Mutations in a helical minibinder against a TetR/AcrR family regulator

The target, a TetR/AcrR family transcriptional regulator (tetracycline repressor protein) from Pseudonocardiaceae, had this sequence: MGRKPQLDQQLITQAAVELLNEAGLAELTTRRLATKLGVQSPTLYWHVKNKDELLDLVAEAICADAFTIDETLPWCAQLASGLRQFRALLRTHRDAAALLRERPPTGPHRRAHIETTQRILRGAGFTEHDTQGIARLLAAHMLNTTADDVGNDDAYFELGIEIILDGLTQRAKRRSSNPAPSTPHAADPAGP

The starting design was a 63-residue minibinder with two helices: LSLPELRRFVEVHKRLLEEHMREAEERIRENEHRDLAAAEIDRALRSAAQWIYADLDELERRL

Folding the sequences together gives this model.
Amino acid sequence: MGRKPQLDQQLITQAAVELLNEAGLAELTTRRLATKLGVQSPTLYWHVKNKDELLDLVAEAICADAFTIDETLPWCAQLASGLRQFRALLRTHRDAAALLRERPPTGPHRRAHIETTQRILRGAGFTEHDTQGIARLLAAHMLNTTADDVGNDDAYFELGIEIILDGLTQRAKRRSSNPAPSTPHAADPAGP
Amino acid sequence: LSLPELRRFVEVHKRLLEEHMREAEERIRENEHRDLAAAEIDRALRSAAQWIYADLDELERRL
Repeated sequence: MGRKPQLDQQLITQAAVELLNEAGLAELTTRRLATKLGVQSPTLYWHVKNKDELLDLVAEAICADAFTIDETLPWCAQLASGLRQFRALLRTHRDAAALLRERPPTGPHRRAHIETTQRILRGAGFTEHDTQGIARLLAAHMLNTTADDVGNDDAYFELGIEIILDGLTQRAKRRSSNPAPSTPHAADPAGP
Repeated sequence: LSLPELRRFVEVHKRLLEEHMREAEERIRENEHRDLAAAEIDRALRSAAQWIYADLDELERRL
């Protein structure tokens, strides 16, 4: 792995992120990227095989920034802090939330952010299964309340995370108050 | 928040949760014979969304 082609992945990644910010998600194609780099399409194909690889490359680059969570805070404040920081990161790139809605979280940087959320939830006492579902729901809320460049409605994001985190807090309290794990989920939302 | 604003807020977020659950159900149907792990994650999402939806229903009844 000591040999590098004349293009390298860092140069390609930087140009792809610039293309996203300049022209938007709909224009983020391998053809447009080759033009931006001043190379022929076969040269670029050596490094990026298709649009999906291009989108994942850009999603990983956007998610590469680390952020700090104060672990002395209560767990729901830790989650809120992480979600706010991630939302702020996405808002620095055109169409970033839309990109992340379109692509599954397969790369290491994006998964590290998810794993941080999951670690906080496990520390709060949620099972591994519930932790996965809750982390996915929180991400979906953040992406859907960030996605529209229309209005930048911070109020919907903030009020929604308050509702979600309050609901999670009540669930955590009920699990702590109830003896014995394995209590079946008795509530039936369809009935009296 | 005023009472009308709180009612609108609850309505909007119930709709968002309904959409999340509907999308999860579609992905479960698509993946339950192809990618069992993906389907299980979407079942967990649906369960979490249902918990919060039930809390919003309770709040709405008190308004």

The site lay on a helical surface of the target between His129 and Arg174, where hydrophobic residues such as Leu137 and Ile163 were interspersed with glycines, histidines and charged side chains. All structures and binding effects described here were computed, and none was measured. Each variant was made from, and compared with, the best design so far, termed the incumbent.

With A49D, in the binder's second helix, predicted affinity fell. Neither the starting design nor the variant could be placed reliably on the target, so no contacts explained the result. Ala49 was retained.

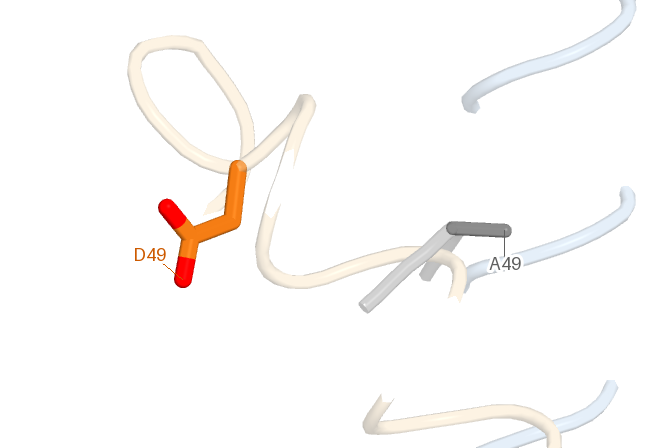
A49D is shown with the old binder laid onto the new pose, the old side chain gray and the new one orange; target residues, blue in other close-ups, are too distant to be drawn. Each close-up shows one of several predicted models, with close polar atoms joined by dashes; the text goes by what most predictions agree on, which may be fewer bonds.

The combination of E5G and H13E in the first helix with L45V in the second came out far ahead in the prediction and became the incumbent. The binder now had a defined position, with its Val45 against target Arg136, while Gly5 and Glu13 grazed target Tyr156 and His141, respectively. Less bulk at positions 5 and 45 may have let the helices settle, but no mutation was tested alone.

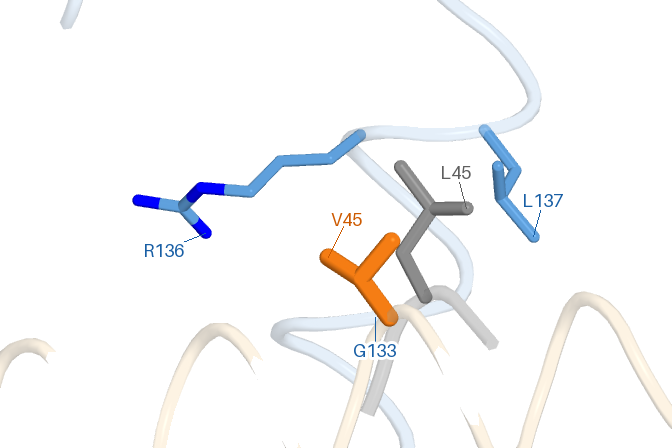
L45V is shown with target Gly133, Arg136 and Leu137.

Predicted affinity fell sharply with F9S and E58D, and the variant lacked a reliable binding mode. Phe9, in the first helix, had rested against target Tyr156, Leu159, Gly160 and Ile163, whereas Glu58, in the second, had made no persistent contact. Removing an aromatic ring from that hydrophobic patch was the likelier cause.

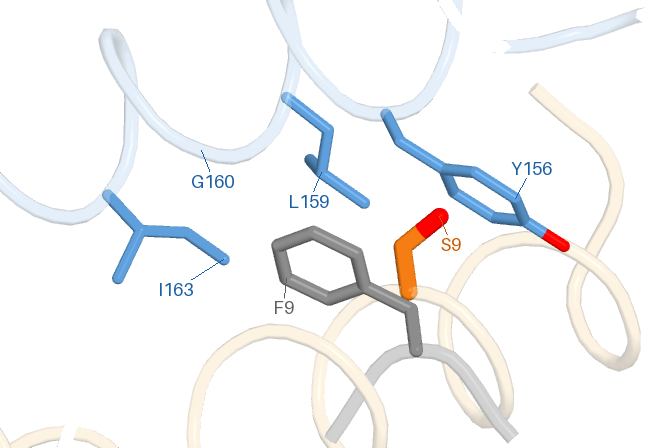
F9S is shown with target Tyr156, Leu159, Gly160 and Ile163.

A variant carrying E40D, A44P and A49I, all in the second helix, came out far behind in the prediction and could not be placed with confidence. Glu40 had hydrogen-bonded to target His129, Ala44 had lain against target His129 and Gln132, and Ala49 had brushed target Leu137. Proline may have distorted the helix, although the shorter acid or bulkier isoleucine could also have contributed.

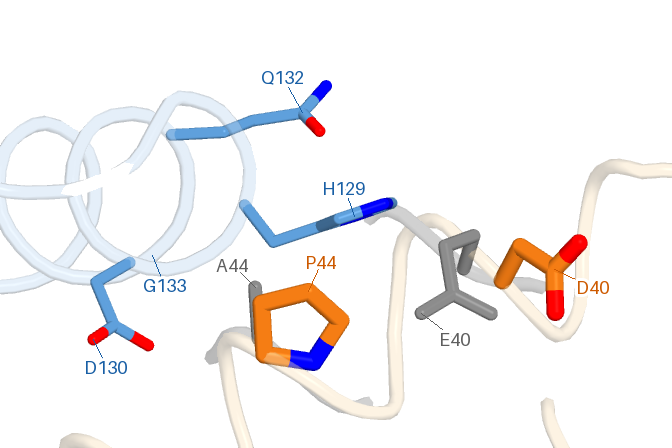
A44P and E40D are shown with target His129, Asp130, Gln132 and Gly133.

For A44R alone, predicted affinity was much lower. The alanine's contacts with target His129 and Gln132 gave way to an uncertain complex, suggesting that a long, charged side chain did not fit there.

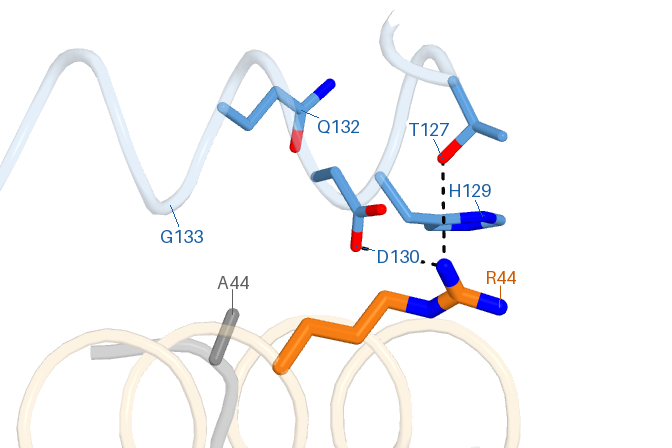
A44R is shown with target Thr127, His129, Asp130, Gln132 and Gly133.

A44L also caused a large fall in predicted affinity and left the binder's position unresolved. Because both leucine and arginine fared poorly, limited room beside target His129 and Gln132 seemed a better explanation than charge. The incumbent kept Ala44.

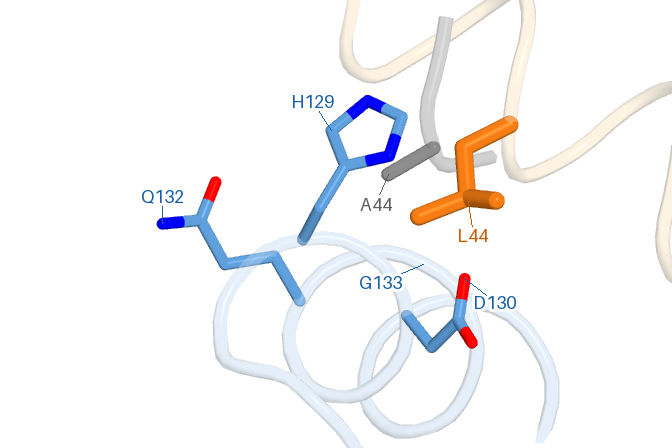
A44L is shown with target His129, Asp130, Gln132 and Gly133.

Together, R8I and I41Q came out behind in the prediction. In the first helix, position 8 lost its slight contact with target Tyr156. In the second, Ile41 had packed against target Arg136, but glutamine only skimmed that residue and Gln132. Binder Arg27 also came near target Arg136, so repulsion may have compounded the looser packing.

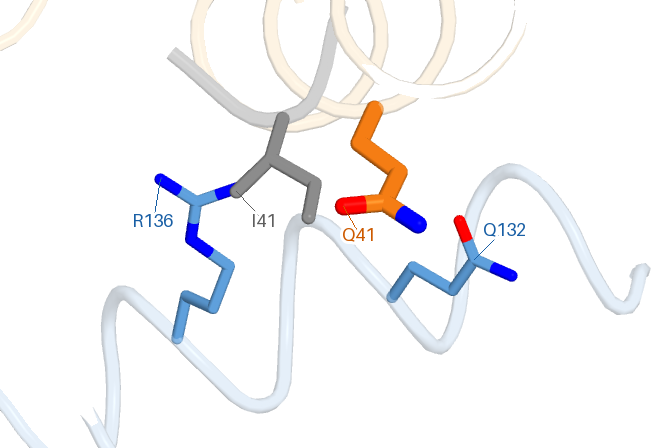
I41Q is shown with target Gln132 and Arg136.

With W51D, in the second helix, predicted affinity rose greatly, and the mutation was carried forward. Trp51 had lain against target Asp130, Ile134, Leu168 and Arg171, with a backbone hydrogen bond to the last. Aspartate instead formed salt bridges with target Arg171 and Arg174, plausibly a better match for this positively charged pair. The binder shifted, bringing its Leu6 onto target Tyr156 and its Arg8 onto target Val150. In exchange, it lost the packing of Ile41 and Ala48 against target Arg136 and Gly133, and the salt bridge from Asp55 to target Arg171.

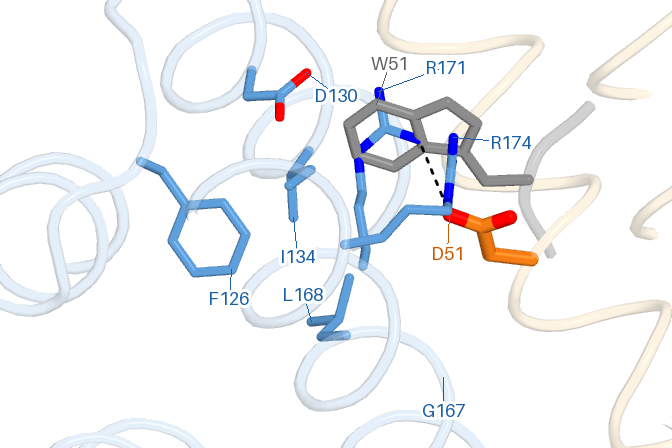
W51D is shown with target residues including Asp130, Ile134, Leu168, Arg171 and Arg174.

H20L, in the first helix, gave much lower predicted affinity and no dependable model of the complex. His20 had contacted target Leu137, Ala140 and His141 and hydrogen-bonded to His141. Leucine could not supply that bond, which this incumbent may have needed to hold its position.

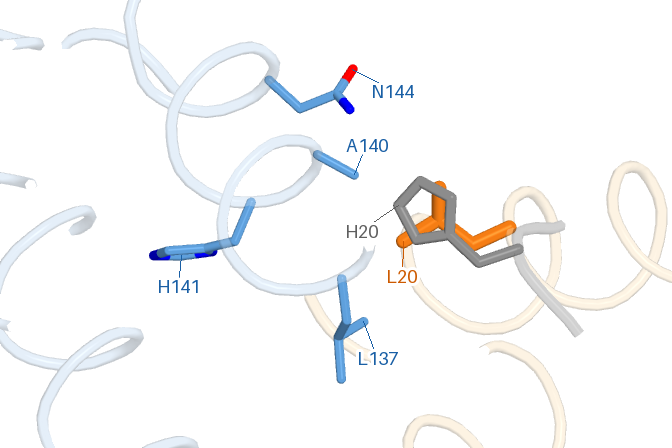
H20L is shown with target Leu137, Ala140, His141 and Asn144.

The second-helix pair A37D and D55V came out ahead in the prediction, giving a new incumbent. Ala37 had lacked a steady partner, whereas Asp37 hydrogen-bonded to target His129. Asp55 had hydrogen-bonded to the backbone of target Gly167 but sat near the negative charge of target Asp166; valine instead packed against target Ile163 and Asp166. Binder Ile41 and Ile52 also gained contacts with target His129 and Ile163, respectively. The new bond, the added packing and relief of repulsion could all have helped.

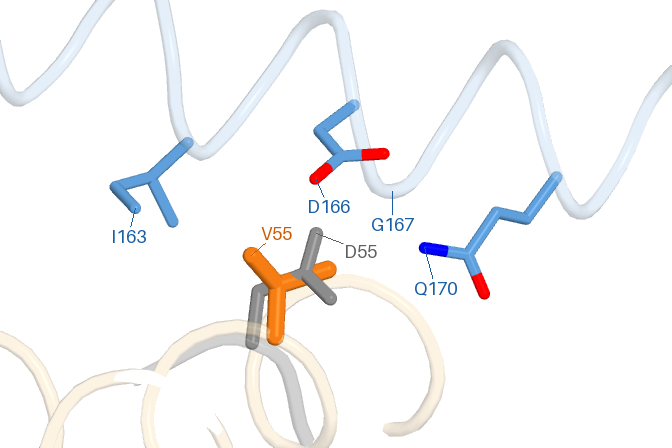
D55V is shown with target Ile163, Asp166, Gly167 and Gln170.

When H20L was made in this background, predicted affinity was essentially unchanged, and His20 was kept. Leucine touched the same three target residues without the hydrogen bond, while binder Leu17 lost contact with target His141. The contacts gained with A37D and D55V may have made the bond dispensable, illustrating how a mutation's cost can depend on the rest of the interface.

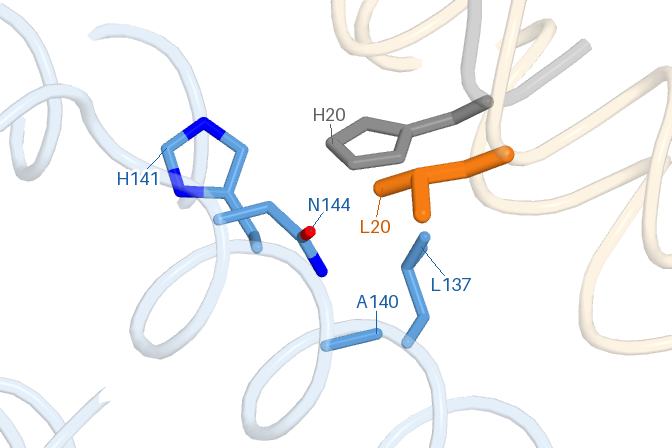
H20L is shown in this background with target Leu137, Ala140, His141 and Asn144.

Combining R8K, D37A and D51L made predicted affinity fall steeply. Position 8 traded packing against target Val150 for a glancing contact with Tyr156, and position 37 lost its hydrogen bond to target His129. Leu51 lay against target Leu168 and Arg171 but could form neither salt bridge. The binder shifted, gaining some second-helix packing while its Leu1 left target Ala155 and Tyr156 and its Leu16 left target His141. The lost polar interactions probably mattered, though their effects were not separated.

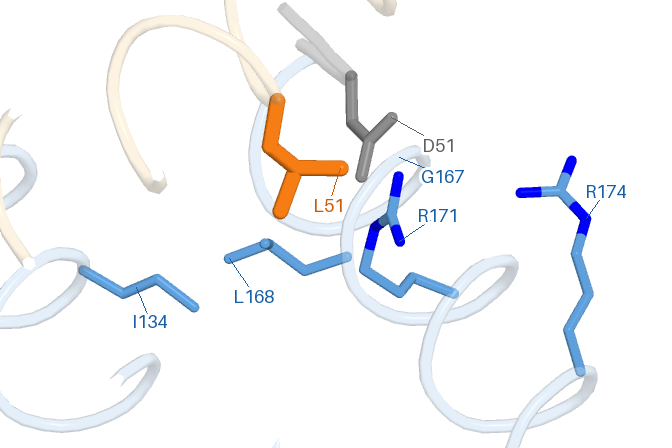
D51L is shown with target Ile134, Gly167, Leu168, Arg171 and Arg174.

The variant with E13D, V45A and A49M came out far behind in the prediction, with no trustworthy placement. In the incumbent, Glu13 hydrogen-bonded to target His141, Val45 lay against target Gly133, Arg136 and Leu137, and Ala49 also met Leu137. Shorter reach at 13, reduced packing at 45 or crowding at 49 could each have been responsible.

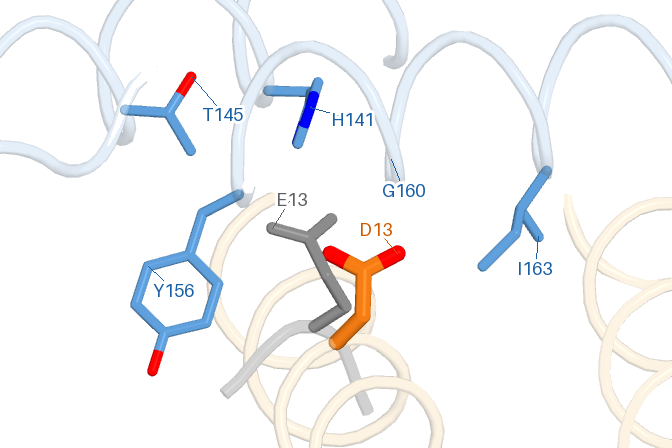
E13D is shown with target His141, Thr145, Tyr156, Gly160 and Ile163.

Predicted affinity was far lower with E11A, L16A and D37S, and the binding mode was again uncertain. Glu11 had no lasting target contact, but Leu16, also in the first helix, had covered target His141, Asn144 and Thr145, and Asp37 had bonded to target His129. The latter two mutations were therefore the more likely causes.

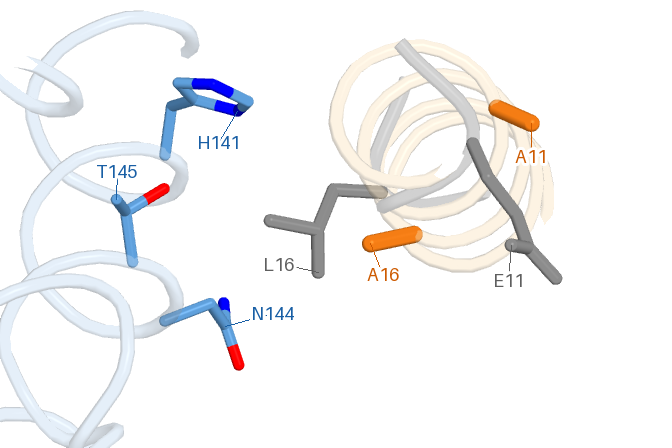
L16A and E11A are shown with target His141, Asn144 and Thr145, with the variant laid onto the earlier design's pose.

V45E came out about level in the prediction and was not adopted. Glutamate preserved packing against target Gly133 and Leu137 and formed a salt bridge with Arg136, while binder Ala44 and Ala48 gained contacts with target His129 and Ile134. The contacts did not explain the lack of gain, although the cost of stripping water from a charge can offset a salt bridge.

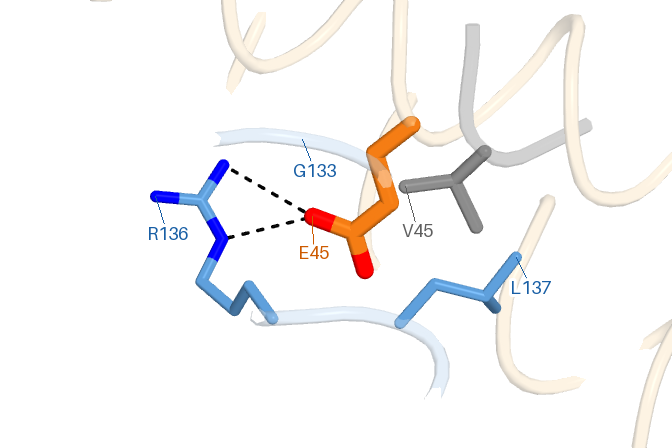
V45E is shown with target Gly133, Arg136 and Leu137.

With I41S and D51W, predicted affinity fell substantially, and the complex could not be modelled confidently. Ile41 had packed against target His129 and Gln132, and Asp51 had paired with target Arg171 and Arg174. The result agreed with the earlier advantage of aspartate over tryptophan, though the small, polar serine may have added to the loss.

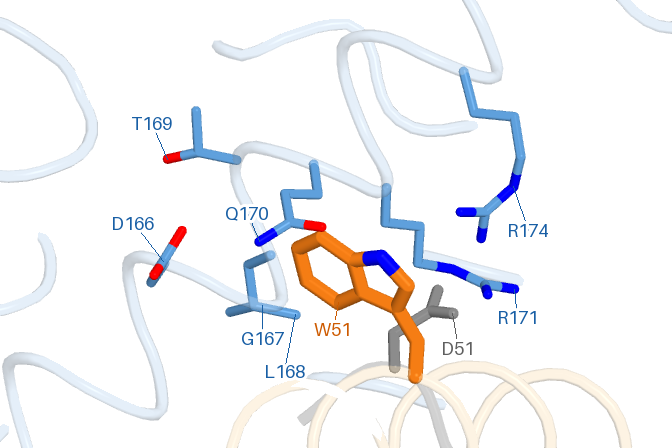
D51W is shown with target residues including Leu168, Arg171 and Arg174, with the variant laid onto the earlier design's pose.

The best design carried E5G, H13E, A37D, L45V, W51D and D55V. It had a confidently modelled interface and came out far ahead of the starting design in the prediction: LSLPGLRRFVEVEKRLLEEHMREAEERIRENEHRDLDAAEIDRAVRSAAQDIYAVLDELERRL

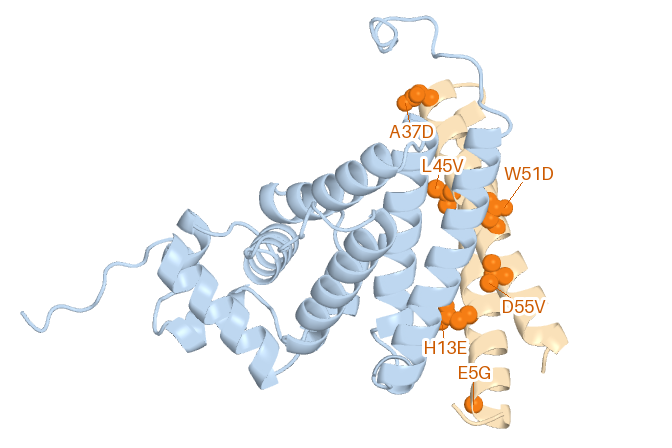
The final complex is shown with the target pale blue, the binder pale orange and the side chains that differ from the start as orange spheres.

Overall, the predictions favored hydrophobic packing along both binder helices, supported by acidic side chains facing the target's arginines and histidines. The clearest preference was for aspartate at binder position 51, opposite target Arg171 and Arg174. Binder Glu13, Asp37 and Asp42 met target His141, His129 and Arg136, respectively. Nonpolar Phe9, Ile52, Val55 and Leu56 gathered around target Ile163, with Leu16 against target His141 and Ile41 against target His129 and Gln132. Apart from Asp51, these roles rested on modelled contacts or combined mutations.

Binder position 45 accepted valine or glutamate, and histidine was the safer residue at 20, where leucine was tolerated in only one background. The predictions disfavored bulky residues at 44 in the background tested, as well as variants that put proline in the second helix, trimmed Phe9 or Leu16, or placed a hydrophobic side chain opposite the target's arginine pair.